Our target is a thioredoxin domain-containing protein from Lactobacillaceae, with this sequence: MEFYQPSKHTDAQLQAAIQDHPKVIVFLQADWCGDCKAIKPFVKELRQLAEQKGAFWIDADRDANIEFAKEQGLRGIPAFILFDQGQQKAHIGNGERLAPQAVQAWLAQEL

Its site runs from a loop carrying Trp32 into a helical stretch with Gly34, Asp35, Lys37, Ala38, Pro41 and Phe42, flanked by Phe3, Arg62 and Arg97.

We start from a helical minibinder of 92 residues: QSIEELFRELAKEFLGDDFDEEVVDIFIEFYKELEDSELDELERLYYAAYQAIYDYFKKKYGEYFNDEEEDKKIDKIATKFALKFIEKLKKQ

Co-folded model of the target and the binder:
């Protein structure tokens, strides 16, 4: 059974996804991030929940997408960021350890 | 040799004078938490060992040296330990 392996995207691809979909979840993380690794075993299920509620899911890398992260005001990882109609609506996380249950509840609340 | 005893033995060797039983407690806690994940047993043991070392170093040193470059060093240290732990498990 495979771990969740975040996909790589340019900042332009992230912006296009945000503009092209009514609701977008961006998972901001990095491979060296221990707090990110603590939640990665659960991200496949979290993504499935978001997609069932109609959100488009896209991964972002804090280092490769540092300019995107700066523009959002969110450089701490892990973070899950909700965009609604092209605008950042909410986020959970900005550098703290996140329990999968907290992210699940947040998804249920915001989507 | 039990999984906990192997982890403790390797952690003592790896940490030397910095060893504290707390690192074993952290390993057990993460191992239980990952029961709800889709990980197989070896993956679960790998991540529990990784997280135990990572969190132990962050607790001992992270607030004093809390920056991204230190996090990357701790990640490499925890990764090296976890790989060695899995290697020794496979030899049992």
């Amino acid at each position: 059974m495979e771990f969740y392996q975040p996909s790589k995207h340019t900042d332009a691809q992230l912006q296009a996804a945000i503009q092209d979909h009514p609701k977008v979840i961006v998972f901001l993380q990095a491979d060296w991030c221990g707090d990110c690794k603590a939640i990665k075993p659960f991200v496949k299920e979290l993504r499935q929940l978001a997609e069932q509620k109609g959100a488009f899911w896209i991964d972002a890398d804090r280092d490769a997408n540092i300019e995107f992260a700066k523009e959002q005001g969110l450089r701490g990882i892990p973070a899950f960021i909700l965009f609604d109609q092209g605008q950042q609506k909410a986020h959970i996380g900005n550098g703290e350890r996140l329990a999968p249950q907290a992210v699940q509840a947040w998804l249920a609340q915001e989507l | 040799q039990s999984i906990e005893e192997l982890f403790r033995e390797l952690a003592k060797e790896f940490l030397g004078d910095d060893f504290d039983e707390e690192v074993v407690d952290i390993f057990i806690e993460f191992y239980k938490e990952l029961e709800d994940s889709e990980l197989d047993e070896l993956e679960r043991l790998y991540y529990a060992a990784y997280q135990a070392i990572y969190d132990y170093f962050k607790k001992k040193y992270g607030e004093y040296f809390n920056d991204e470059e230190e996090d990357k060093k701790i990640d490499k240290i925890a990764t090296k330990f976890a790989l060695k732990f899995i290697e020794k498990l496979k030899k049992q």

All structures and binding outcomes here are computed predictions, with no experimental measurement behind them. Every substitution is in the binder, and each mutant is compared with the reference, the best design so far.

Q: Is the E38G, Y54W, D55E mutant a stronger or weaker binder than the starting design? The binder's loop residue Glu38 pairs with target Lys44; in helix 3, Tyr54 rests on target Gly34 and Asp55 pairs with target Arg97.

A: Much weaker, by prediction. Trp54 gains a hydrogen bond to target Asp35, but both salt bridges vanish and Glu55 sits near that same negative aspartate. The electrostatic cost may outweigh the gain.

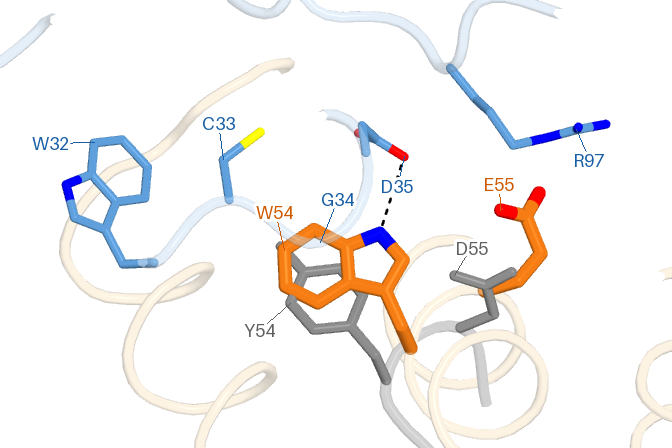
Y54W and D55E beside target Gly34, Asp35 and Arg97, with old side chains gray, new ones orange and target residues blue. Each close-up shows one of several predicted models, with close polar atoms joined by dashes; the text counts only contacts that most of the models share.

Q: Does D75N affect binding? Asp75, in binder helix 4, lies against target Trp32 and forms a salt bridge with target Lys37.

A: It seems to: predicted binding improves, and this becomes the reference. Asn75 keeps the tryptophan contact and hydrogen-bonds to the lysine, while binder Glu38 loses its salt bridge. A neutral amide may be easier than a charge to shield from water beside an aromatic ring.

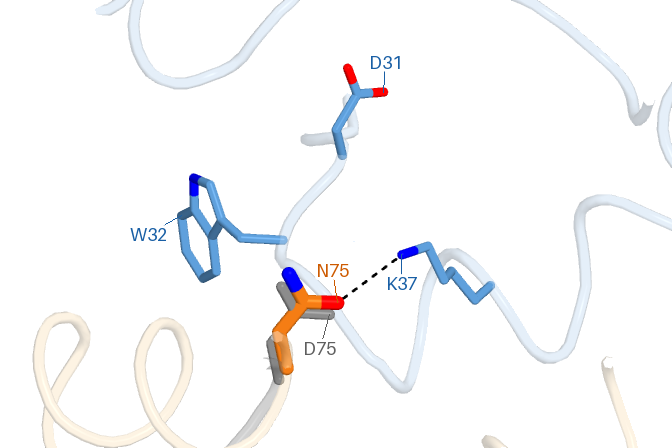
D75N with target Asp31, Trp32 and Lys37.

Q: Do I28L, K58R and I86L improve binding? Binder Ile28 in helix 2 and Lys58 in helix 3 have no lasting target contact, and Ile86 in helix 4 grazes target Met1.

A: No, predicted binding is far worse. Arg58 pairs with target Asp35, and neither leucine engages the target. These contacts don't explain the drop.

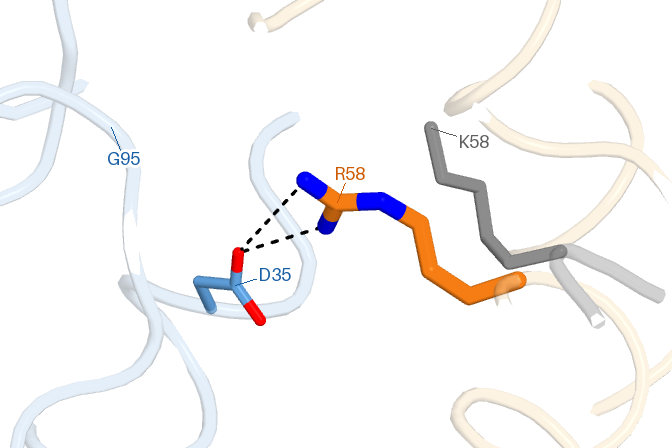
K58R with target Asp35 and Gly95.

Q: Is the Q51R mutant stronger or weaker than the reference? Gln51, in binder helix 3, hydrogen-bonds to the backbone of target Gly34 and touches target Ala38.

A: Much weaker, as modelled, with no reliable placement on the target. A long, positive side chain probably fits poorly so near target Lys37 and Arg97.

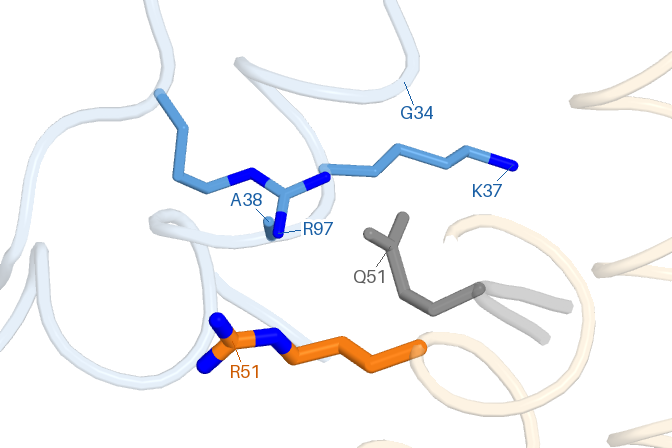
Q51R among target Gly34, Lys37, Ala38 and Arg97.

Q: Do D71K, K72E and I86L affect binding? In binder helix 4, Asp71 and Lys72 lean on target Trp32, while Ile86 brushes target Met1.

A: They seem to: predicted binding weakens sharply. No dependable bound arrangement emerges. Reversing two charges beside the tryptophan may disturb that patch, but no single substitution can be blamed.

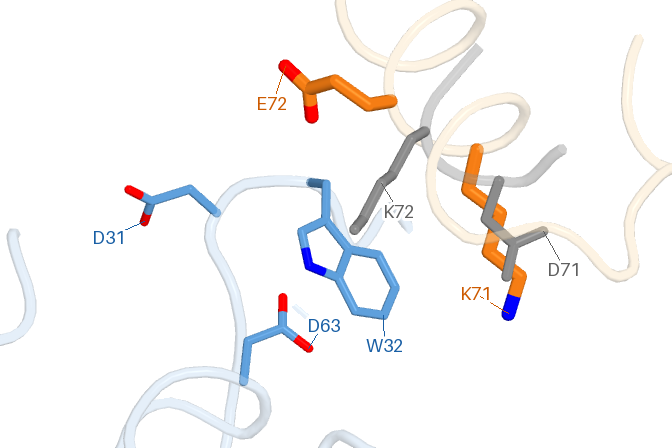
K72E and D71K near target Asp31, Trp32 and Asp63.

Q: Do D36M, E68I and K72V improve binding? Binder Asp36, in helix 2, skims target Phe42 and Glu45. In helix 4, Glu68 and Lys72 touch target Trp32, and Glu68 also pairs with target Arg62.

A: No, computed binding is much worse. Met36 stays peripheral, and Ile68 and Val72 still reach the tryptophan, but the Arg62 bridge disappears. Binder Gln51 also loses its backbone hydrogen bond, and Asn75 its tryptophan contact. These losses plausibly outweigh a new bridge from binder Glu33 to target Arg97.

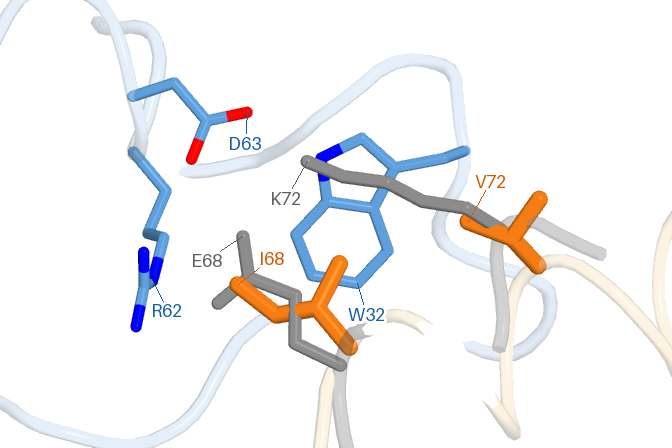
E68I and K72V with target Trp32, Arg62 and Asp63.

Q: Is the E33T, L39I, Q51L mutant stronger or weaker? Binder Glu33, in helix 2, just reaches target Phe42, loop residue Leu39 rests on target Pro41, and Gln51 meets target Gly34 and Ala38.

A: Stronger, by prediction, and all three substitutions carry forward. Thr33 and Ile39 keep similar contacts, while Leu51 trades a hydrogen bond for packing across target Lys37 and Ala38. Binder Glu43 gains a hydrogen bond to the backbone of target Phe3, Tyr46 meets that residue too, and Tyr47 reaches target Lys37. Leucine may suit the alanine and the lysine's hydrocarbon stem, though its share isn't isolated.

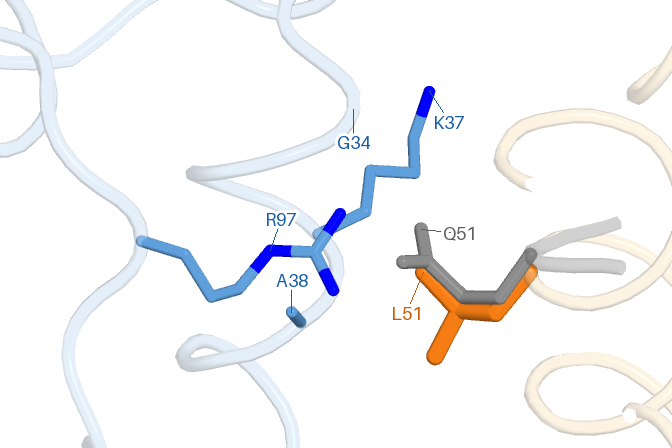
Q51L among target Gly34, Lys37, Ala38 and Arg97.

Q: Do L51V, D55E and E68N affect binding? Binder Leu51 covers target Lys37 and Ala38, Asp55 pairs with target Arg97, and Glu68 meets target Trp32 and Arg62.

A: They seem to: modelled binding weakens greatly. Val51 no longer reaches the lysine, Glu55 keeps its bridge but approaches negative target Asp35, and Asn68 gives up the Arg62 bridge. Reduced packing and poorer charge matching could both contribute.

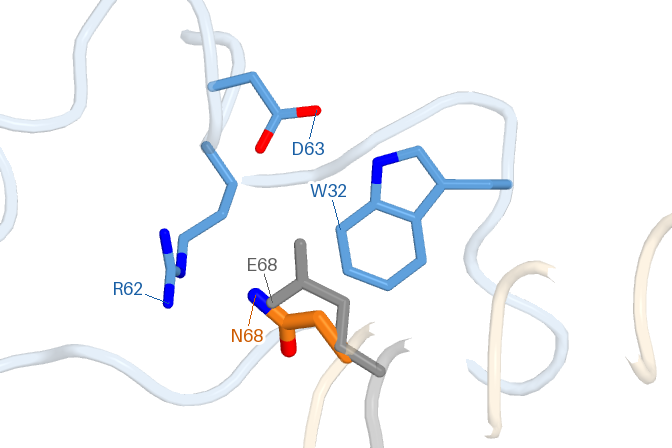
E68N beside target Trp32, Arg62 and Asp63.

Q: Do L34K, L42I and E68M improve binding? Binder Leu34, in helix 2, sits on target Pro41 and Phe42; Leu42, in helix 3, touches target Met1; and Glu68 meets target Trp32 and Arg62.

A: No, predicted binding is far worse. Each new side chain retains its packing partners, but the Arg62 bridge goes, and binder Ser37 leaves target Pro41 and Phe42. The missing bridge and a lysine on a nonpolar patch are both plausible costs.

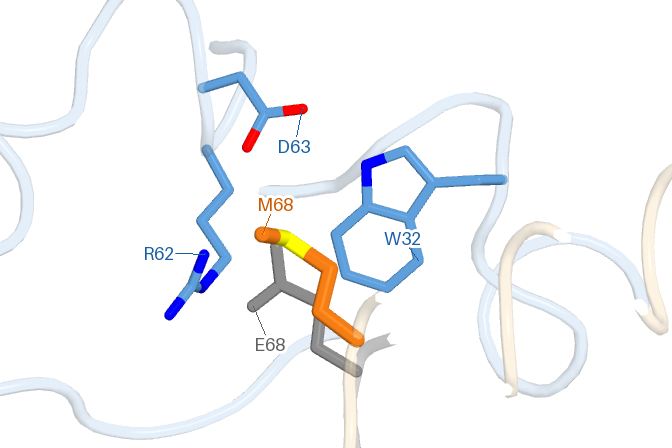
E68M beside target Trp32, Arg62 and Asp63.

Q: Is K58R alone stronger or weaker than the reference? Binder Lys58 has no persistent partner on the target.

A: Neither: it is predicted to be about on par, so the reference stands. Arg58 forms a salt bridge with target Asp35 but also approaches target Arg97, so attraction and repulsion may cancel.

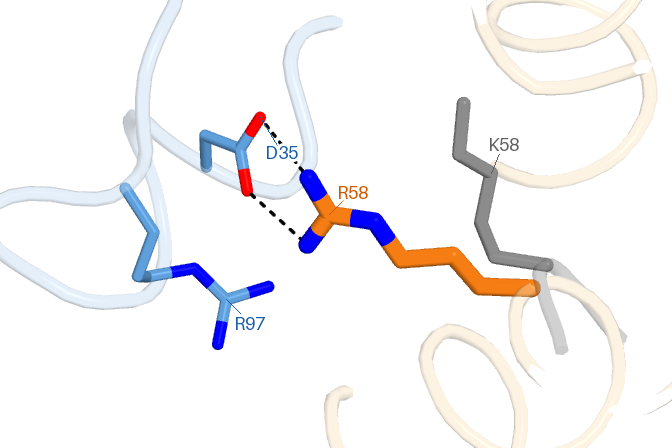
K58R with target Asp35 and Arg97.

Q: Do L34V, S37W and D71T affect binding? Binder Leu34 and loop residue Ser37 share target Pro41 and Phe42, and Asp71 touches target Trp32.

A: They seem to: computed binding weakens. Binder Trp37 spreads over target Phe42, Glu45, Leu46, Pro100 and Gln104, and Thr71 stays on target Trp32. Yet neither Val34 nor Trp37 holds target Pro41, and binder Glu43 loses its hydrogen bond to target Phe3. The broader reach may come at the expense of fit.

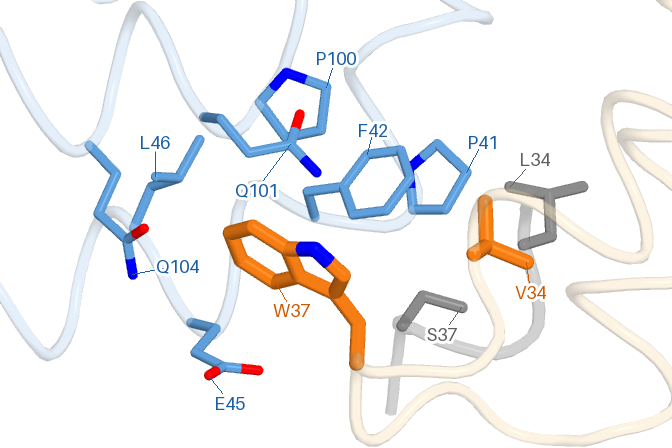
S37W and L34V with target Pro41, Phe42, Glu45 and their neighbours.

Q: Does D67K improve binding? Asp67, in the binder loop before helix 4, makes no regular contact with the target.

A: No, it's predicted to be roughly neutral and isn't kept. Lys67 pairs with target Asp35, and binder Asp71 with target Lys37, while binder Asn75 and Thr79 reach target Met1. Losses elsewhere, including binder Glu68's bridge to target Arg62, apparently offset these gains.

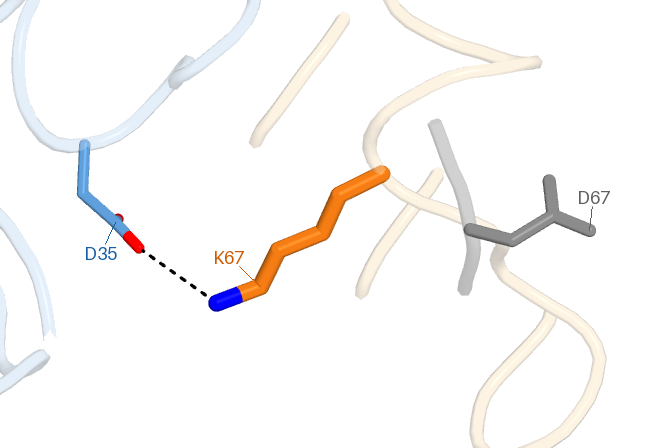
D67K near target Asp35, with the old binder laid onto the new pose.

Q: Is the S37L, L42W, Y50K mutant stronger or weaker? Binder Ser37 touches target Pro41 and Phe42, Leu42 touches target Met1, and Tyr50, in helix 3, lies over target Gly34 and Lys37.

A: Much weaker, by prediction, and its position on the target is uncertain. Replacing an aromatic ring with a positive charge beside target Lys37 could be costly, as could the extra bulk at the other two positions.

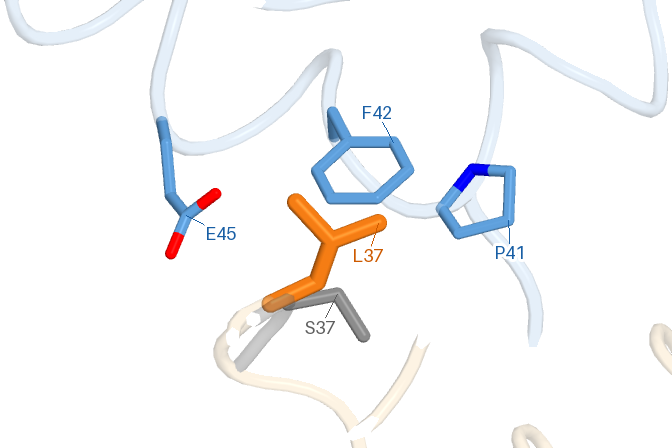
S37L near target Pro41, Phe42 and Glu45, with the mutant laid onto the earlier design's pose.

Q: Do Y54F, K58R and I74F affect binding? Binder Tyr54 rests on target Gly34, while Lys58 and helix 4's Ile74 lack stable target contacts.

A: They seem to: predicted binding improves, giving a new reference. Phe54 stays on the glycine, Arg58 pairs with target Asp35 near Arg97, and Phe74 remains off the interface. Binder Asn66 gains a hydrogen bond to the backbone of target Gly95. Since K58R alone is neutral, the gain probably involves one or both phenylalanines, perhaps through a less polar contact or altered packing within the binder.

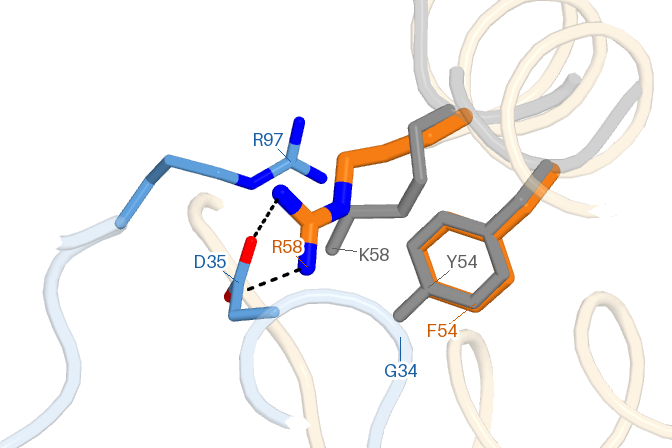
Y54F and K58R with target Gly34, Asp35 and Arg97.

Q: Do S37A, K59L and D67K improve binding? Binder Ser37 meets target Pro41 and Phe42; Lys59, in helix 3, and Asp67 have no consistent target partners.

A: No, they're roughly neutral as modelled, and the reference stays. Ala37 preserves the packing, suggesting that a small side chain suffices. Lys67 pairs with target Asp35, but binder Asn66 loses its hydrogen bond, possibly an even trade.

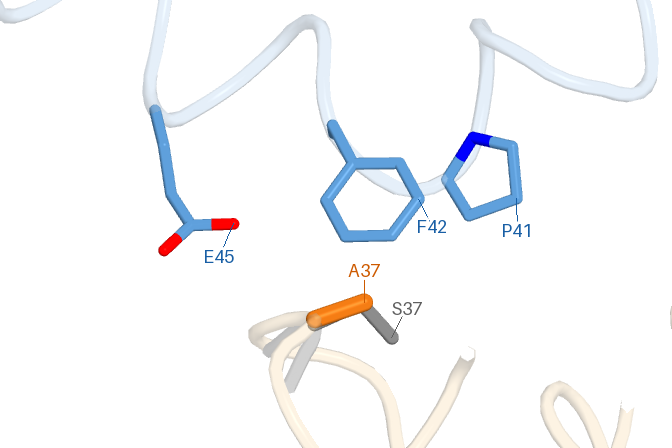
S37A beside target Pro41, Phe42 and Glu45.

Q: Is the I39N, E43T, R58Y mutant stronger or weaker? Binder Ile39 rests on target Pro41, Glu43 in helix 3 lies against target Glu2 and Phe3, and Arg58 pairs with target Asp35.

A: Much weaker, by prediction. Asn39 scarcely reaches the proline, Thr43 only grazes target Met1, and Tyr58 finds no partner. Binder Glu68 also loses its bridge to target Arg62. Loosening several patches at once likely explains the decline.

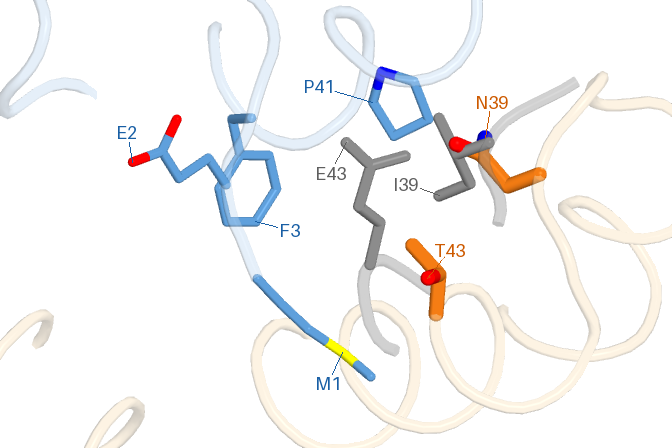
E43T and I39N with target Met1, Glu2, Phe3 and Pro41.

The best design overall carries E33T, L39I, Q51L, Y54F, K58R, I74F and D75N, and is predicted to bind far better than the start. Its sequence is: QSIEELFRELAKEFLGDDFDEEVVDIFIEFYKTLEDSEIDELERLYYAAYLAIFDYFRKKYGEYFNDEEEDKKFNKIATKFALKFIEKLKKQ

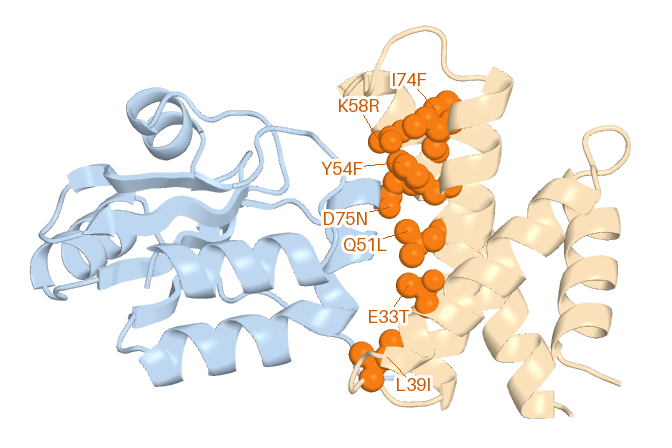
The whole final complex, with the target pale blue, the binder pale orange and side chains that differ from the start as orange spheres.

So what does this target want? The predictions favor a central helix with a largely aromatic and nonpolar face: binder Tyr47, Tyr50, Leu51 and Phe54 across target Gly34, Lys37 and Ala38, with binder Leu42, Glu43 and Tyr46 against the target's N-terminus. Over the target's Pro41 and Phe42 patch, they favor nonpolar side chains at binder positions 34 and 39 and a small one at 37.

Around target Trp32, they favor neutral Asn75 in the binder, the only improvement traced to a single substitution, alongside Asp71, Lys72 and a Glu68 that reaches target Arg62. Every mutant replacing Glu68, or the Asp55 that pairs with target Arg97, is predicted to bind far worse, though each carries other substitutions too.

The predictions argue against arginine at binder position 51 and, less directly, against lysine at 34 or 50 and charge reversals at 71 and 72. Nor do they reward simply adding a salt bridge to target Asp35: a new contact has to be weighed against neighbouring charges and whatever is lost elsewhere.